# Side-chain changes in a minibinder against Glycera dibranchiata globin

The target is globin, monomeric component M-IV, from Glycera dibranchiata.

Target sequence: MGLSAAQRQVVASTWKDIAGSDNGAGVGKECFTKFLSAHHDIAAVFGFSGASDPGVADLGAKVLAQIGVAVSHLGDEGKMVAEMKAVGVRHKGYGYKHIKAEYFEPLGASLLSAMEHRIGGKMTAAAKDAWAAAYADISGALISGLQS

Starting binder sequence: SKKRREKVKKKFIEKLDNPELAPEKIEEELKKEKITAEEGIDLDWEVTKKRASFIGSPEYEKLEPRFERISEILDEYIAEAIKKEKQ

Computed backbone of the complex, before any changes:
Amino acid sequence: MGLSAAQRQVVASTWKDIAGSDNGAGVGKECFTKFLSAHHDIAAVFGFSGASDPGVADLGAKVLAQIGVAVSHLGDEGKMVAEMKAVGVRHKGYGYKHIKAEYFEPLGASLLSAMEHRIGGKMTAAAKDAWAAAYADISGALISGLQS
Amino acid sequence: SKKRREKVKKKFIEKLDNPELAPEKIEEELKKEKITAEEGIDLDWEVTKKRASFIGSPEYEKLEPRFERISEILDEYIAEAIKKEKQ
Repeated sequence: MGLSAAQRQVVASTWKDIAGSDNGAGVGKECFTKFLSAHHDIAAVFGFSGASDPGVADLGAKVLAQIGVAVSHLGDEGKMVAEMKAVGVRHKGYGYKHIKAEYFEPLGASLLSAMEHRIGGKMTAAAKDAWAAAYADISGALISGLQS
Repeated sequence: SKKRREKVKKKFIEKLDNPELAPEKIEEELKKEKITAEEGIDLDWEVTKKRASFIGSPEYEKLEPRFERISEILDEYIAEAIKKEKQ
């Protein structure tokens, strides 16, 4: 658990390409479209009619903006963890109360796929490894709040 | 109501955009207006979008501490509001 200094740098540098001009909203929409298309039963958990629900773009944009804020604090793990835990607590108490920790692994796969589609060759093997580590830390912190 | 949620959001966006307004004054306004958990969550997403928008910009170091503090205030307020609304 945790990222090396080199991995934190790779995440920070590739985040700018992933975010583009829309704070990652396009990547977010693609991520959740892929995720919910592969996991039809989970769409109902988010209150959606399916992967084509207009709310999917909104959710995706929100999640990517939150990931951006989280990765901006990877060098201050206590701060990042506290913020993501608070996000998890909100999900436990309001809104998405049937979200399960096991959803986060396949969601991470859809996220990495969408990021790679957006930035192409800049998503090197090292970048994929670094983002997988970052996602594990971020989602772990969120899950800890969800289960608290 | 939907109309109230939008009115609250617009009002507080103006406060977020006022760099001279201390985060603690925003907290006072949340309590005064009796902002609901749902409305607070709306505001948290506006704060998160603003924070994401200045990542990598020259303004980041000046802006992030204020918005981070605002996020902390909102997190605490929302958690308390959720508890009260379930009672």

All structures and binding changes described here are computed predictions, not measurements.

1. R51G and E64Q change the binder's third and fourth helices, respectively. R51 lies against target V69, hydrogen-bonds to H73 and forms a salt bridge with E83, while E64 also touches and hydrogen-bonds to H73. Versus the parent sequence, the best design so far, this variant is predicted to be a far weaker binder. No reliable pose emerges. Lost polar contacts or glycine's destabilization of the helix could be responsible, but the changes cannot be judged separately.

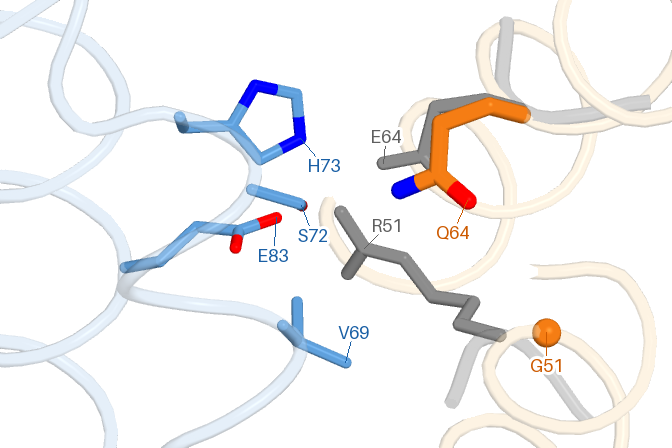
R51G and E64Q laid onto the parent's pose near target V69, S72, H73 and E83, with old side chains gray, new ones orange and target residues blue. In every panel, a dashed line is a polar contact in that particular model; the text counts only contacts that most of the models share.

2. E68L replaces a fourth-helix glutamate that pairs with target K79 but sits near the like-charged E83. Under E68L, predicted affinity hardly moves. Leucine still touches K79, and binder R51 loses its hydrogen bond to H73. Giving up an attraction and a repulsion together may balance out.

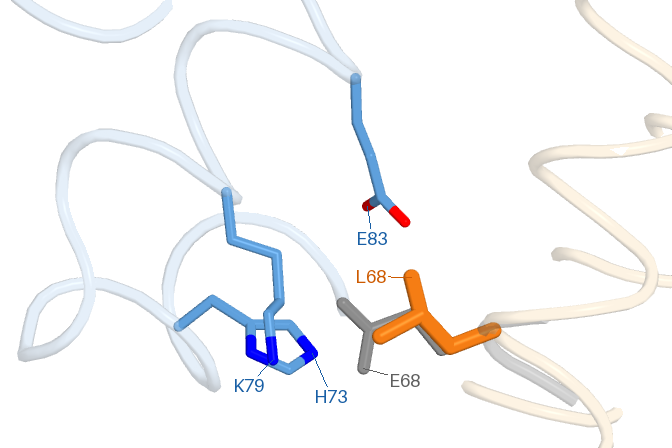
E68L with target H73, K79 and E83.

3. Y60A removes a fourth-helix ring that rests on target S72 and hydrogen-bonds to it. The expectation is that Y60A weakens binding. Alanine makes no lasting target contact, probably because it is too short, and binder D75 slips off A86.

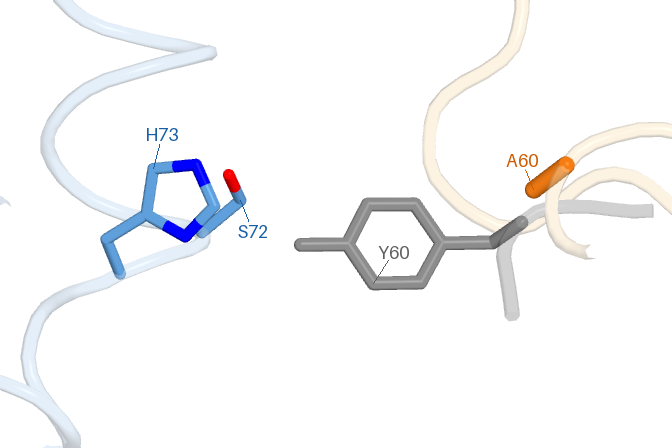
Y60A with target S72 and H73.

4. Y60Q puts an amide in place of the same tyrosine on target S72. The modelled effect is a looser hold. Glutamine only grazes S72. Binder E68 gains a hydrogen bond to H73, but R51 and E64 lose contacts there, and E38 leaves Y94. Polarity alone apparently cannot replace the ring's reach and surface.

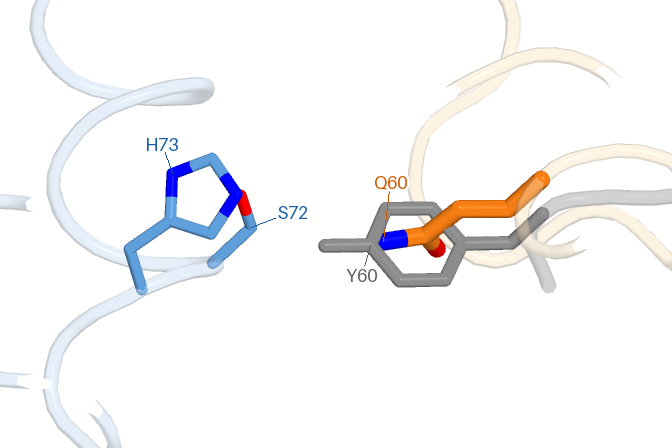
Y60Q with target S72 and H73.

5. E64D shortens the glutamate that touches and hydrogen-bonds to target H73. Owing to E64D, the complex is predicted to weaken. Aspartate scarcely reaches H73, although binder W45 gains contact with Q66. Since the charge is unchanged, length seems to matter.

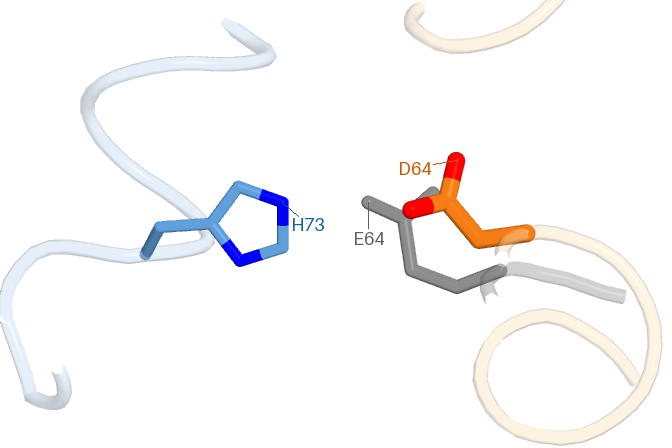
E64D with target H73.

6. I55V changes a loop residue lying on target G68 and S72, and I82L a fourth-helix residue lying on G93 and Y94. The variant is probably about as good a binder as the parent sequence. V55 keeps S72 and L82 keeps Y94, but neither holds its glycine contact. Binder I41 gains R90 as A37 loses Y94. These conservative changes appear to preserve enough nonpolar contact.

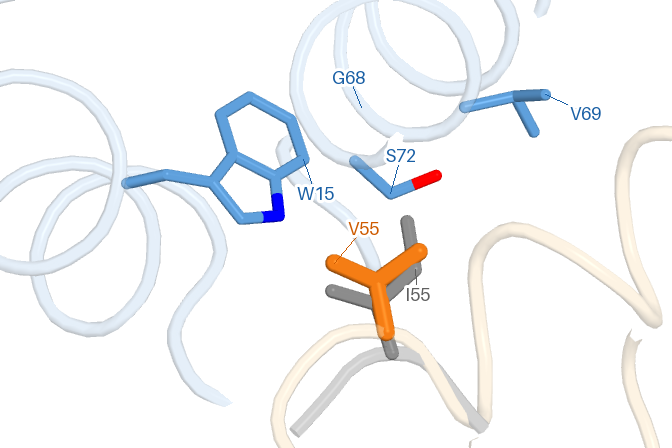
I55V with target W15, G68, V69 and S72.

7. Y77L changes a fourth-helix residue with no persistent target contact. Under Y77L, computed affinity stays about level. Leucine likewise stays clear of the target, which probably explains the tolerance. Elsewhere, binder E68 gains a hydrogen bond to H73, while Y60 loses packing on S72 and D75 on A86.

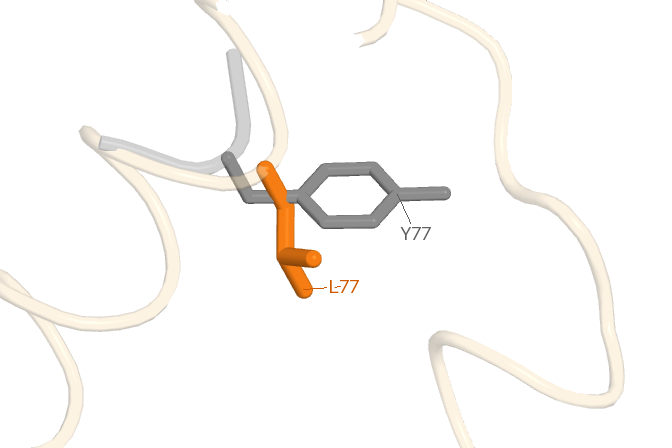
Y77L, with no target residue close enough to draw.

8. D75Q neutralizes a fourth-helix aspartate that touches target A86 and forms a salt bridge with R90. The prediction is that D75Q strengthens binding, and the variant becomes the parent sequence. Glutamine only brushes A86. Binder I41 gains R90, and K49 and S53 gain backbone hydrogen bonds to N23 in a target loop, while Y60 loses packing on S72 and I78 on R90. The salt bridge may not have repaid the cost of stripping water from the carboxylate, or the binder may simply seat better.

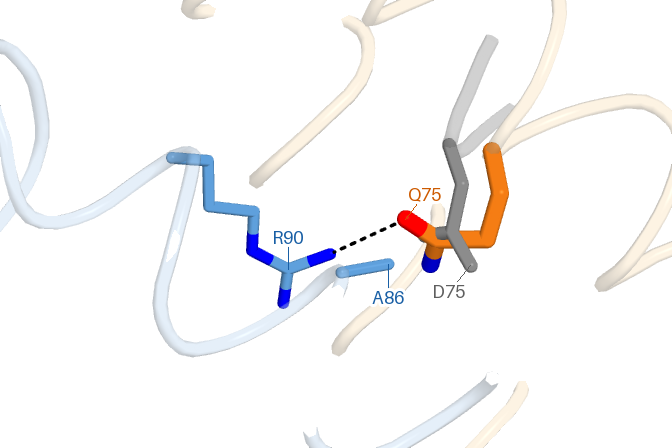
D75Q with target A86 and R90.

9. Y60Q returns, now with E68R. In this parent, Y60 hydrogen-bonds to target S72, and E68 pairs with K79 near E83. The modelled hold is neither clearly tighter nor looser. Q60 skims S72, R68 touches K79 despite their like charges, and binder S53 loses its bond to N23. Y60Q may cost less now that the ring no longer packs on S72, or E68R may compensate; this variant cannot distinguish the two.

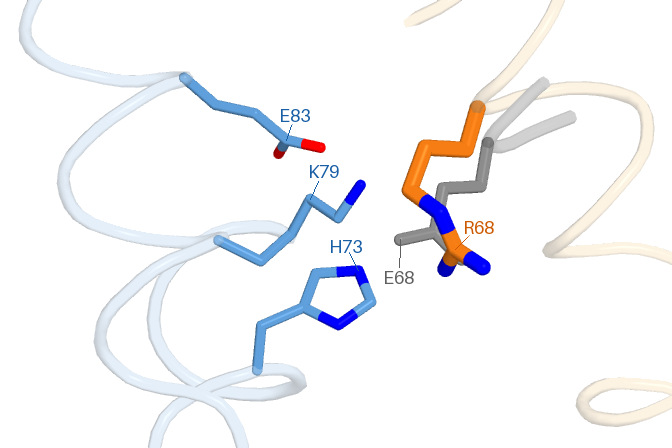
E68R with target H73, K79 and E83.

10. E85R reverses the charge of a fourth-helix residue that, in this parent, hydrogen-bonds to Y94 in a target loop. With E85R, the complex is expected to weaken. Arginine makes only glancing contact with G93 and Y94, and binder A37, S53 and I55 lose contacts with Y94, N23 and W15, respectively. Unlike glutamate, arginine cannot accept a hydrogen bond from the tyrosine hydroxyl, a plausible cause.

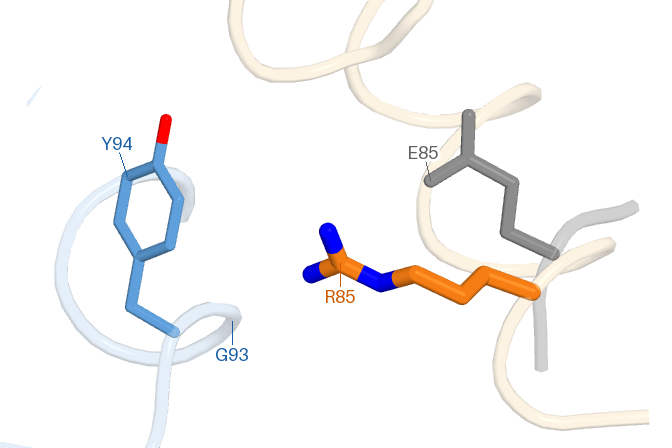
E85R with target G93 and Y94.

11. E64L substitutes a nonpolar side chain for the glutamate bonded to target H73. Versus the parent sequence, the variant is probably the weaker binder. Leucine has no stable target contact. Binder E68 picks up a hydrogen bond to H73, but S53, I55 and Y60 lose contacts. Together with E64D, this suggests that the position needs both length and a polar tip.

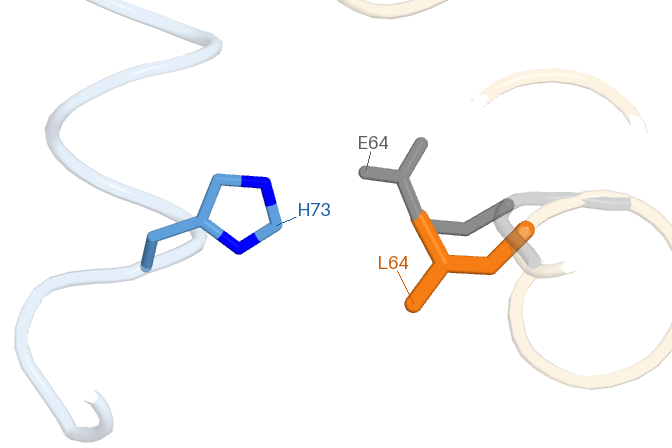
E64L with target H73.

12. T48Y enlarges a third-helix residue resting on target A65 and Q66. Under T48Y, predicted affinity is essentially unchanged. Tyrosine spans Q66, V69, E83 and M84 and hydrogen-bonds to E83, and binder Y60 regains packing on S72. Losing the A65 contact and binder R51's bond to H73 may offset these gains, so the parent sequence keeps threonine.

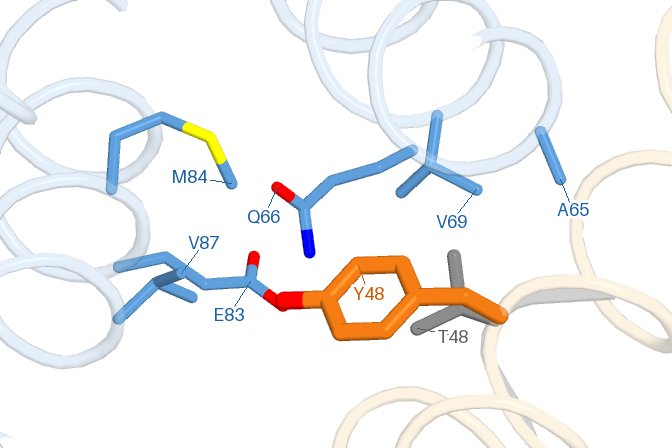
T48Y with target A65, Q66, V69, E83, M84 and V87.

13. I41N makes polar a third-helix residue that lies against target R90 and Y94. The expectation is that I41N weakens binding. Asparagine hydrogen-bonds to R90 but gives up the packing. Binder I78 and I82 gain contacts, while R51, S53 and I55 lose some. Nonpolar cover for the tyrosine ring and the arginine's stem seems worth more than the new bond.

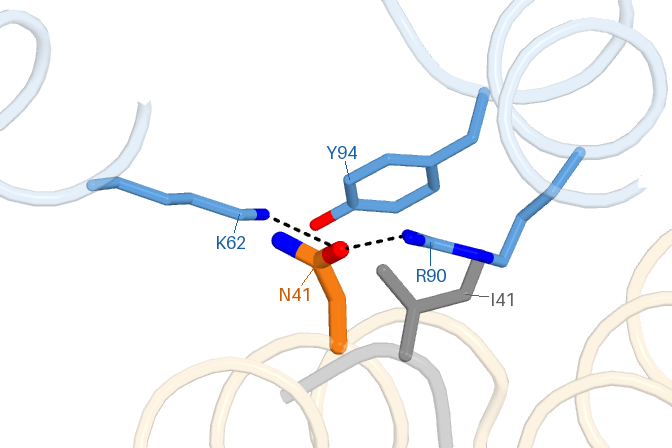
I41N with target K62, R90 and Y94.

14. T48H and S53K both change the third helix, where T48 touches target A65 and Q66 and the S53 backbone bonds to N23. The computed effect is a looser hold. H48 contacts Q66 and V69 and hydrogen-bonds to Q66, while K53 hardly meets N23. The lost N23 bond may contribute, but it also disappears without clear penalty in variant 9, and neither change is tested alone.

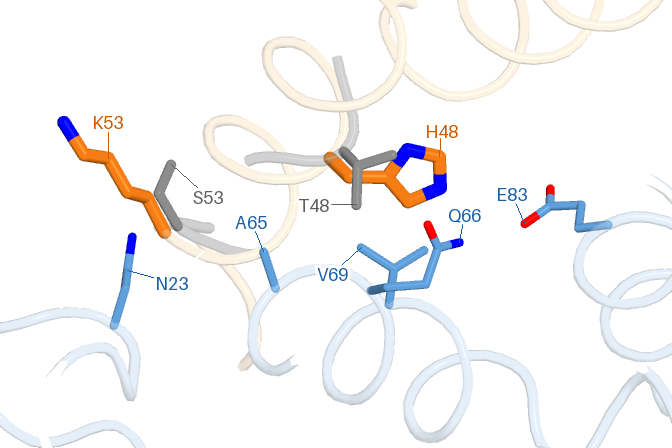
T48H and S53K with target N23, A65, Q66, V69 and E83.

15. D44Q neutralizes a third-helix aspartate that forms a salt bridge with target R90. Owing to D44Q, the complex is predicted to strengthen, and the change is carried forward. Glutamine touches R90 only lightly, and no other contact shifts, so the contacts do not explain the gain. As at position 75, an amide may be cheaper to bury, and glutamine also favors a helix more than aspartate does.

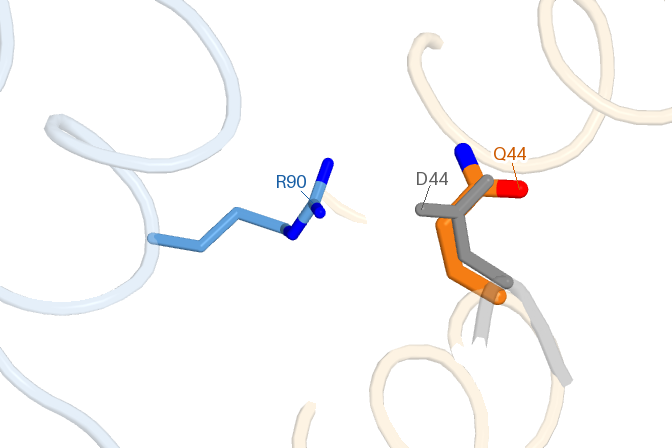
D44Q with target R90.

16. K49L and A52V change the third helix, where the K49 backbone bonds to target N23 and A52 rests on A65. Versus the parent sequence, this variant is probably the stronger binder, and both changes are kept. L49 brushes A61 and A65, and V52 fits against N23 and A65. Binder W45 gains H91, I55 gains V69, and Y60 hydrogen-bonds to H73. Added nonpolar bulk plausibly fills space over the target's small alanines, though neither change can be credited alone.

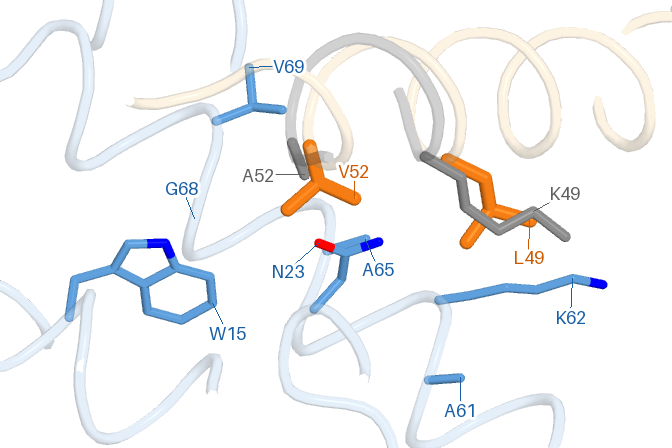
K49L and A52V with target W15, N23, A61, K62, A65, G68 and V69.

17. W45V shrinks the third-helix tryptophan lying against target K62 and H91. Under W45V, predicted affinity falls steeply. The variant has no dependable pose. The broad indole ring probably serves as an anchor that valine is too small to replace.

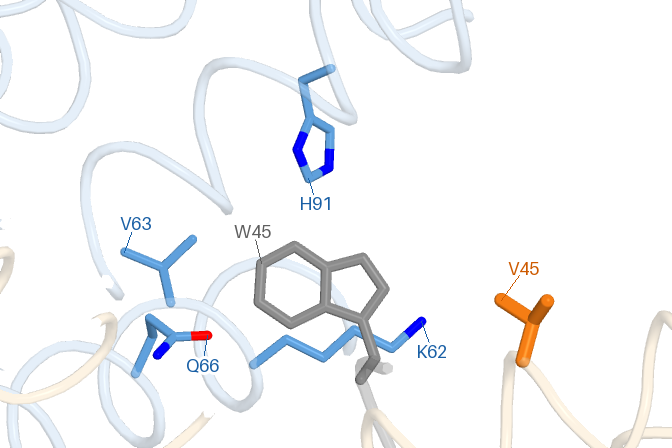
W45V laid onto the parent's pose near target K62, V63, Q66 and H91.

The best design overall is variant 16, which carries D44Q, K49L, A52V and D75Q. It is predicted to bind far better than the starting design, with a confidently modelled interface.

Final binder sequence: SKKRREKVKKKFIEKLDNPELAPEKIEEELKKEKITAEEGIDLQWEVTLKRVSFIGSPEYEKLEPRFERISEILQEYIAEAIKKEKQ

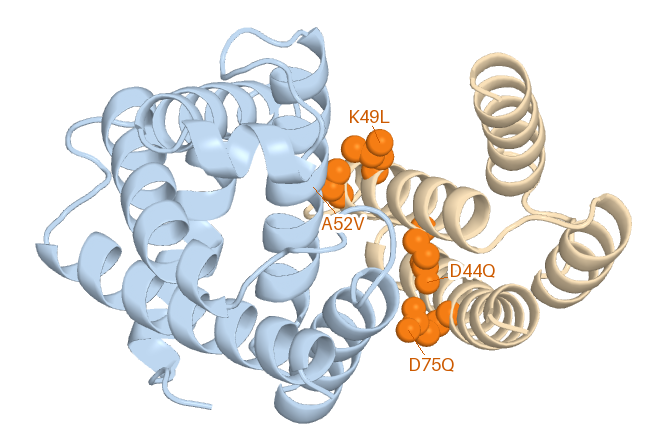
The final complex, with the target pale blue, the binder pale orange and side chains that differ from the start as orange spheres.

Against this target, the predictions favor a binder with a large aromatic residue at position 45, against target K62 and H91, and a hydrophobic one at 41, against R90 and Y94. They also favor leucine and valine, as a pair, at 49 and 52 near target A65. Beside target R90, glutamine is preferred to aspartate at both 44 and 75. In the final model, binder Q44 rests on that arginine, and Q75 hydrogen-bonds to it and to the A86 backbone.

The favored polar contacts need reach: binder Y60 to target S72 and H73, E64 to H73, and E85 to Y94. Binder R51, against V69 and E83, is prudent to keep, although it is never changed alone. Positions 68 and 77 tolerate leucine, 48 tolerates tyrosine, and 55 and 82 accept conservative changes together. The predictions argue against shrinking W45 or Y60, making I41 polar, shortening E64 or making it nonpolar, and reversing the charge of E85, as well as against the pairs R51G with E64Q and T48H with S53K.